The target is a plasmid stabilization system protein from Methanoregulaceae.

Target sequence: MYQIRLSRRAEKDLAAIPREHRIHIEQRLEEFAAHPEARHDVVKVRDSPKVAPRYRMRIGEYRATFFIFRDILLIEIITIGKKKNFDY

Starting nanobody, numbered sequentially along the chain: QVQLQESGGGLVQPGGSLRLSCAASGFTFGNFLMYWVRQAPEKGLEWVSTIPIRSDKTYYKDSVKGRFTVSRDNAKNTLYLQMNSLKPEDAAQYYCAKRQLFTSDSRGSRDSRGQGTQVTVSS

All structures and effects on binding here are computed predictions, not measurements.

## Variant 1: L101I

Leu101, in the binder's CDR3 loop, rests against target Ile4, Glu26 and Glu30. Judged against the starting design, the L101I variant's predicted hold on the target is firmer. Isoleucine trades the Glu30 contact for target Leu6, so a side chain branched near the backbone may fit this hydrophobic strand better. This variant becomes the parent.

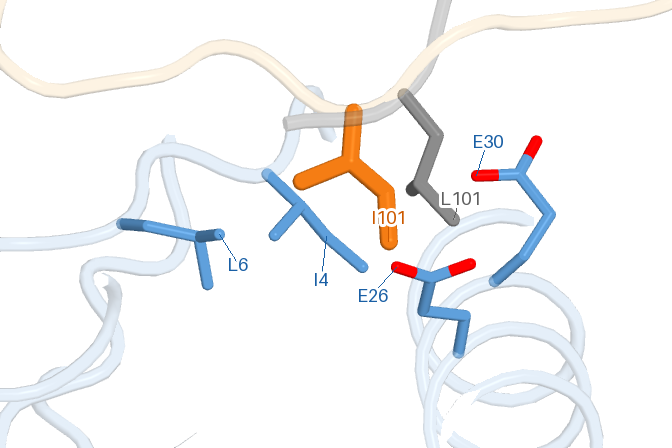
L101I, with the old side chain gray, the new one orange, and target Ile4, Leu6, Glu26 and Glu30 blue. The close-ups each come from a single predicted structure, whose polar contacts are dashed; only those that persist from model to model count as bonds in the text.

## Variant 2: T50F and I101P

Binder Thr50, in CDR2, hydrogen-bonds to target His35, while Ile101 touches target Ile4, Leu6 and Glu26. Following T50F and I101P, the modelled complex is far less stable. No reliable pose emerges. Phenylalanine cannot make threonine's hydrogen bond and proline restricts the backbone, so either could be responsible. The parent stays.

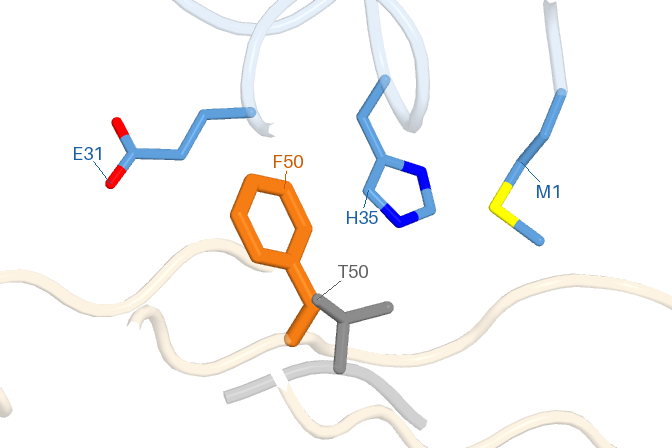
T50F beside target Met1, Glu31 and His35.

## Variant 3: R99L

Binder Arg99, in CDR3, lies against target Met1, forms a salt bridge with Glu30 and hydrogen-bonds to the Tyr2 backbone. The takeaway for R99L is that predicted binding deteriorates sharply. The binder cannot be placed with confidence. This parent may depend on arginine's polar links, which leucine cannot supply, and the swap is dropped.

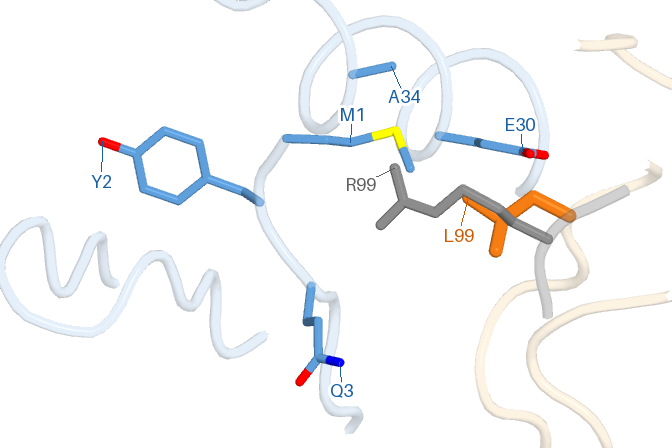
R99L near target Met1, Tyr2 and Glu30.

## Variant 4: N31D and R99L

Binder Asn31, in CDR1, touches Ile23 on the target helix, and Arg99 engages target Met1, Tyr2 and Glu30. With N31D and R99L, predicted affinity is diminished versus the parent. The pose is again uncertain. Losing arginine could account for the drop, leaving aspartate's own role unclear. Neither swap is kept.

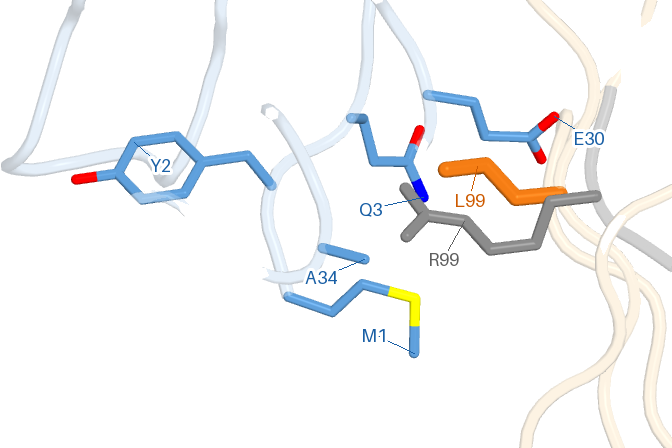
R99L among target Met1, Tyr2, Gln3, Glu30 and Ala34.

## Variant 5: F32H and F102Q

Binder Phe32, in CDR1, has no lasting target contact, and Phe102, in CDR3, touches target Ile4. The change is F32H with F102Q, and the computed hold is tighter.

His32 also lacks a steady partner. Gln102 forms backbone-to-backbone hydrogen bonds with target Ile4 and Leu6 and lies against Arg5. Binder Arg107 now meets that arginine too, despite their like charges, while binder Tyr35 loses its hydrogen bond to target Glu30. Pairing CDR3 with the target strand plausibly explains the gain, though neither swap is tested alone. Both carry forward.

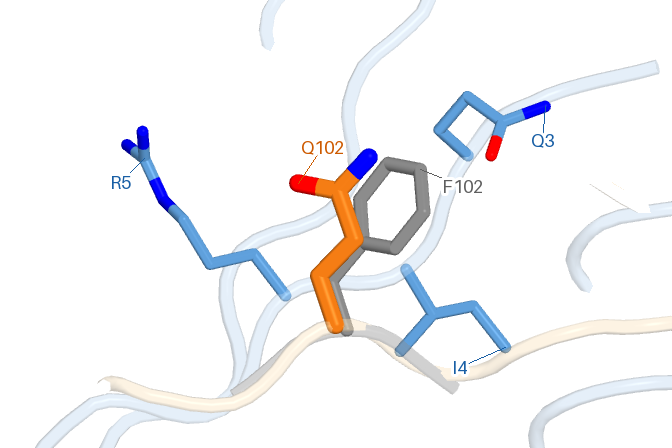
F102Q alongside target Gln3, Ile4 and Arg5.

## Variant 6: L33F

Binder Leu33, in CDR1, sits against Glu30 and Glu31 on the target helix. According to the prediction, L33F makes the binder much worse at holding the target. The ring contacts target Gln27 and Glu30, while binder Asn31 loses target Ile23 and binder Thr50 loses target His35. The extra bulk probably pushes the surfaces out of alignment. Leu33 stays.

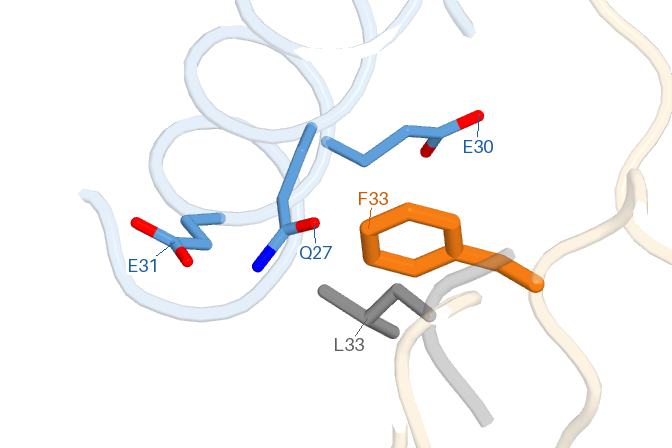
L33F facing target Gln27, Glu30 and Glu31.

## Variant 7: Y35N

Binder Tyr35, in CDR1, leans on target Met1. Compared with the parent, the Y35N variant's predicted hold is looser. Asparagine only grazes Met1, and is probably too short and polar to cover that hydrophobic side chain. The parent is unchanged.

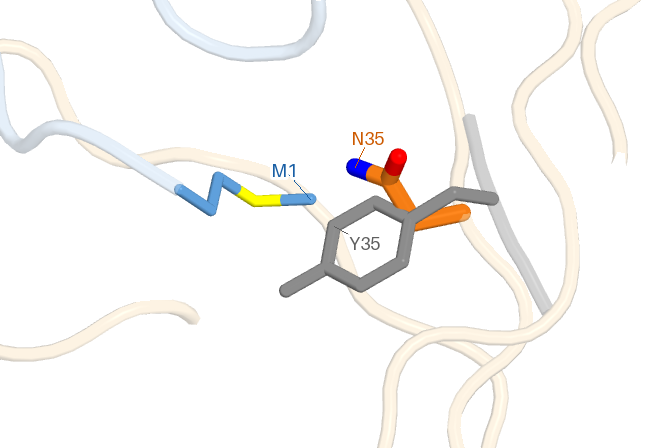
Y35N next to target Met1.

## Variant 8: Y59N

Binder Tyr59, in CDR2, contacts target Glu31 and His35 and hydrogen-bonds to the glutamate. Following Y59N, the complex is predicted to be less stable. Asparagine keeps only the His35 contact, apparently lacking the reach for Glu31. Tyr59 stays.

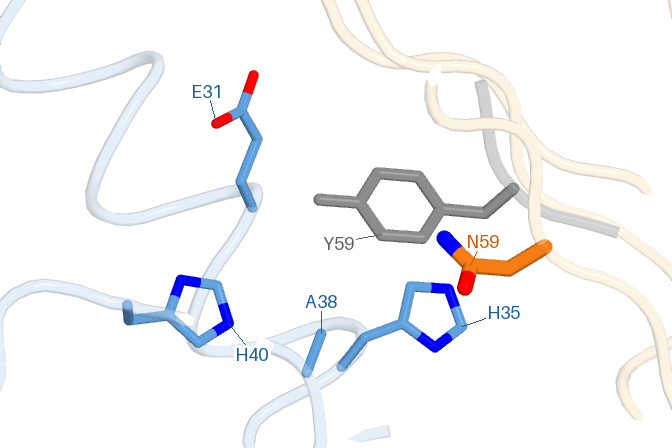
Y59N with target Glu31, His35, Ala38 and His40.

## Variant 9: I101N

Binder Ile101 now touches target Ile4, Leu6, Glu26 and Glu30. With I101N, computed affinity falls below the parent's. Asparagine keeps Ile4 and hydrogen-bonds to Glu30 but gives up Leu6 and Glu26, and binder Arg99 loses target Met1. The new bond seems not to repay the lost packing, and the swap is set aside.

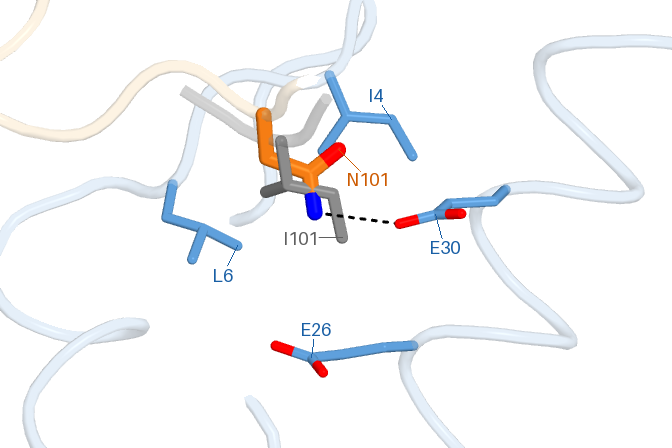
I101N amid target Ile4, Leu6, Glu26 and Glu30.

## Variant 10: Y35L and R99D

Binder Tyr35 and Arg99 both touch target Met1, and the arginine also engages target Tyr2 and Glu30. The predicted effect of Y35L with R99D is a far looser hold. There is no dependable pose to inspect. Aspartate may repel Glu30, and leucine may cover Met1 less well, but their effects cannot be separated. Both are dropped.

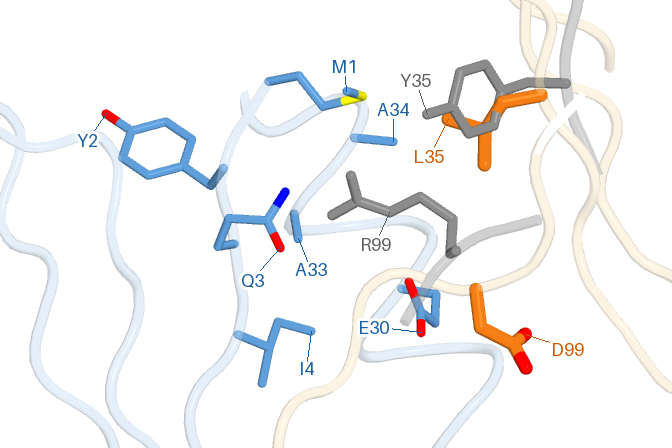
R99D and Y35L near target Met1, Tyr2, Glu30 and Ala34.

## Variant 11: I53G and I101T

Binder Ile53, in CDR2, touches target Gln27, and Ile101 contacts target Ile4, Leu6, Glu26 and Glu30. According to the prediction, I53G and I101T make the binder better at holding the target.

The backbones of binder Gly53 and Asn31 now hydrogen-bond to Gln27. Thr101 retains Ile4 and Leu6 while hydrogen-bonding to Glu30. Binder Arg99 regains its salt bridge to that glutamate as binder Leu33 leaves it, and binder Asp111 hydrogen-bonds to target Gln3. Glycine may let the helix approach, and threonine may combine isoleucine's branching with a useful hydroxyl, but neither can be credited alone. Both enter the parent.

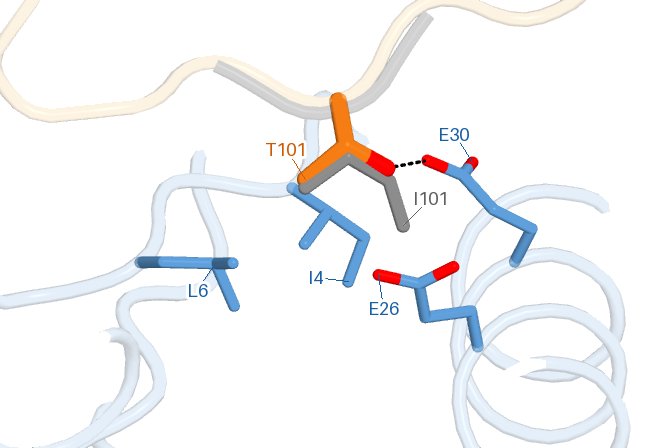
I101T with target Ile4, Leu6, Glu26 and Glu30.

## Variant 12: N31G and Q102F

Binder Asn31 touches target Ile23 and bonds through its backbone to Gln27, while Gln102 pairs with the target strand at Ile4 and Leu6. Against the parent, the modelled hold with N31G and Q102F is far looser.

Gly31 only brushes the helix, and binder Gly53 loses its Gln27 bond. Phe102 contacts target Ile4, Leu6, Glu26 and Glu30 without glutamine's backbone pairing. A new backbone bond from binder Thr101 to Ile4 apparently cannot offset these losses. Neither swap is kept.

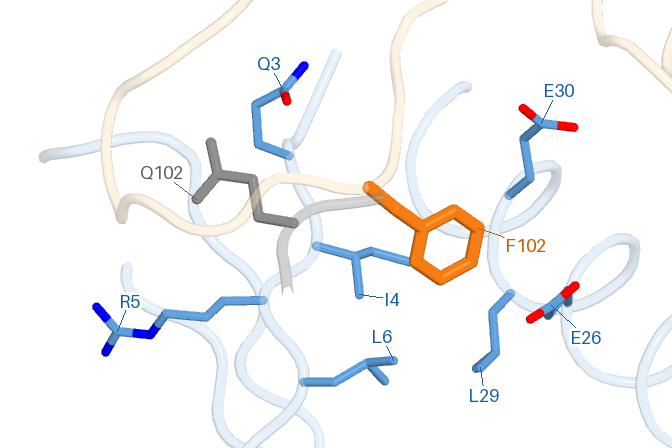
Q102F near target Ile4, Arg5, Leu6, Glu26 and Glu30.

## Variant 13: Y35I and S104V

Binder Tyr35 touches target Met1, and Ser104, in CDR3, hydrogen-bonds to target Glu11 through both backbone and side chain. Following Y35I and S104V, the computed complex is less stable.

Ile35 still reaches Met1. Val104 keeps the backbone bond and touches target Arg8, but has no hydroxyl for Glu11. Binder Arg99's salt bridge and Gly53's bond to target Gln27 also disappear. These lost polar links may explain the decline, whichever swap is responsible. The parent stays.

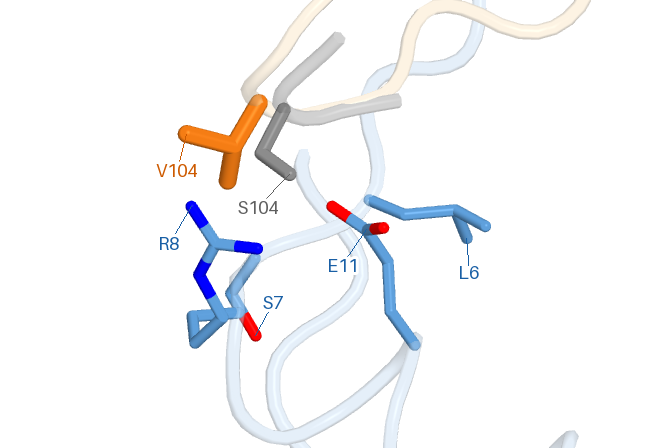
S104V beside target Leu6, Ser7, Arg8 and Glu11.

## Variant 14: N31I and L33F

Binder Asn31 engages target Ile23 and Gln27, and Leu33 touches target Glu31. With N31I and L33F, expected affinity is lower than the parent's. Ile31 makes only glancing contact, while Phe33 spreads over target Gln27, Glu30 and Glu31. Binder Gly53 loses its Gln27 bond and binder Tyr59 its packing against Glu31, again suggesting crowding by the ring. Both swaps are discarded.

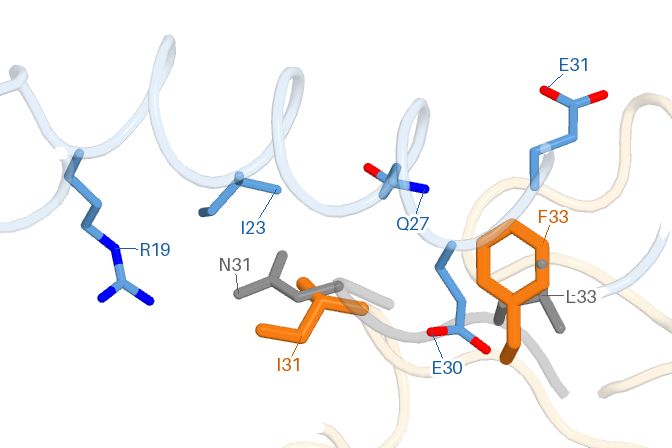
L33F and N31I along target Ile23, Gln27, Glu30 and Glu31.

## Variant 15: R99L

In the current parent, binder Arg99 touches target Met1, bonds to the Tyr2 backbone and forms a salt bridge with Glu30. The change is R99L, and the predicted hold is neither appreciably tighter nor looser.

Leucine nestles against target Met1, Ile4 and Glu30. Binder His32 and the Leu33 backbone pick up hydrogen bonds to Glu30, though other contacts lapse, including binder Trp47 with Met1. This compensation may be why the swap is tolerated here when it is so costly in variant 3. The parent keeps Arg99.

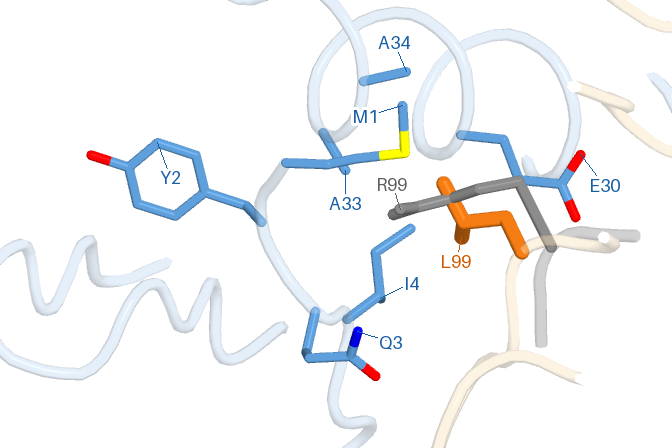
R99L with target Met1, Tyr2, Ile4 and Glu30.

## Variant 16: Q102F and S104E

Binder Gln102 pairs with target Ile4 and Leu6, and Ser104 bonds to target Glu11. In the prediction, Q102F and S104E leave the binder worse at holding the target. Phe102 contacts both strand and helix and bonds through its backbone to target Glu30, but the strand pairing is gone. Glu104 finds no steady partner, perhaps because Glu11 repels it. Either loss could matter, and the parent stays.

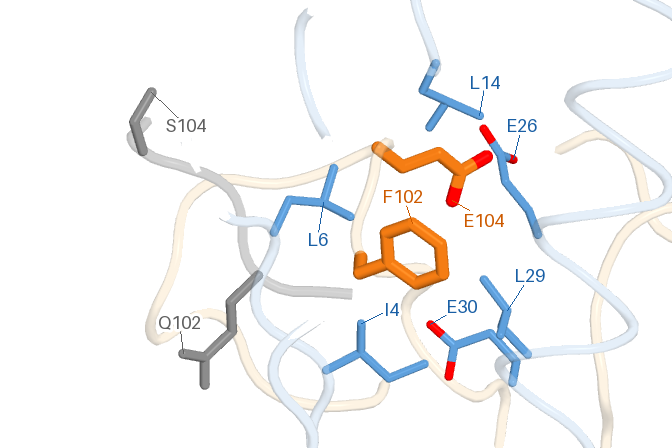
Q102F and S104E, with the old binder laid onto the new pose, near target Ile4, Leu6, Glu26, Leu29 and Glu30.

## Variant 17: Y35W and T101K

Binder Tyr35 touches target Met1, while Thr101 contacts target Ile4 and Leu6 and bonds to Glu30. Judged against the parent, the predicted hold with Y35W and T101K is far looser.

Trp35 still meets Met1, but Lys101 merely skims target Glu26. Binder Gln102 loses its backbone bond to Ile4, and binder Arg107 leaves target Arg5. A long, charged lysine probably fits poorly beside the hydrophobic strand, although tryptophan's bulk may contribute. Neither is kept.

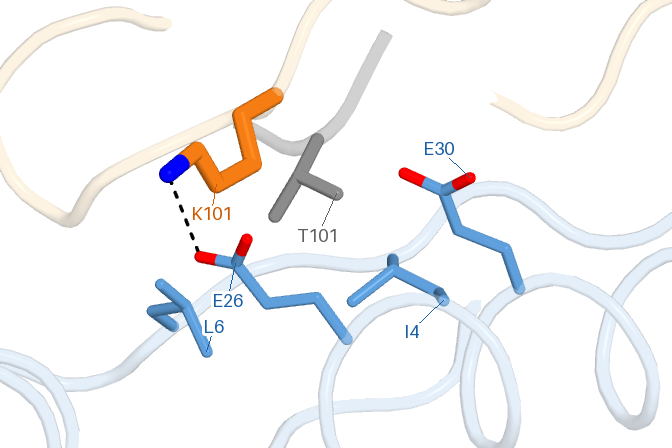
T101K near target Ile4, Leu6, Glu26 and Glu30.

## The best design

Variant 11 is the best overall, differing from the start by F32H, I53G, L101T and F102Q. Its interface is confidently modelled, and its predicted binding is far better than the start's.

Final sequence: QVQLQESGGGLVQPGGSLRLSCAASGFTFGNHLMYWVRQAPEKGLEWVSTIPGRSDKTYYKDSVKGRFTVSRDNAKNTLYLQMNSLKPEDAAQYYCAKRQTQTSDSRGSRDSRGQGTQVTVSS

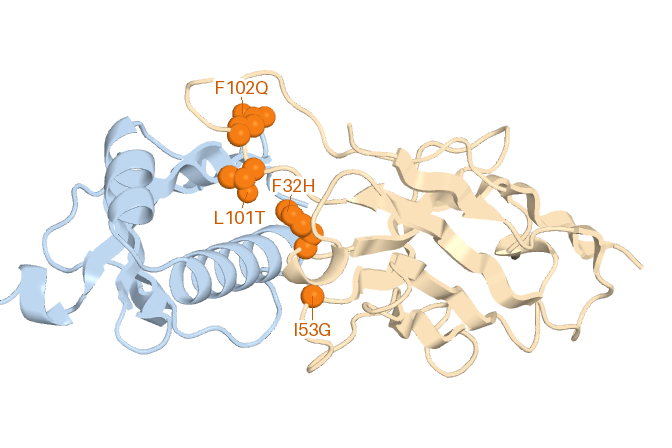
The whole final complex, with the target pale blue, the binder pale orange and side chains that differ from the start as orange spheres.

## What this target wants

The predictions favor a CDR3 that pairs its backbone with the target strand at Ile4 and Leu6, as seen with glutamine at binder position 102. Position 101 suits a compact side chain branched near the backbone: isoleucine, or threonine, which also bonds to target Glu30. Ser104 supplies a small hydrogen-bond donor for target Glu11.

Along the target helix, the favored binder has Asn31 and Gly53 offering their backbones to Gln27, a moderately sized Leu33, and Tyr59 reaching Glu31. Binder Tyr35 and framework Trp47 cover target Met1, and binder Thr50 bonds to target His35. Arginine is the dependable choice at binder position 99, with leucine tolerated only in the final background.

The predictions disfavor phenylalanine at binder position 33 and asparagine at 35, 59 or 101. On the weaker evidence of paired swaps, they also argue against phenylalanine at 50 or 102, aspartate at 99, proline or lysine at 101, and valine or glutamate at 104.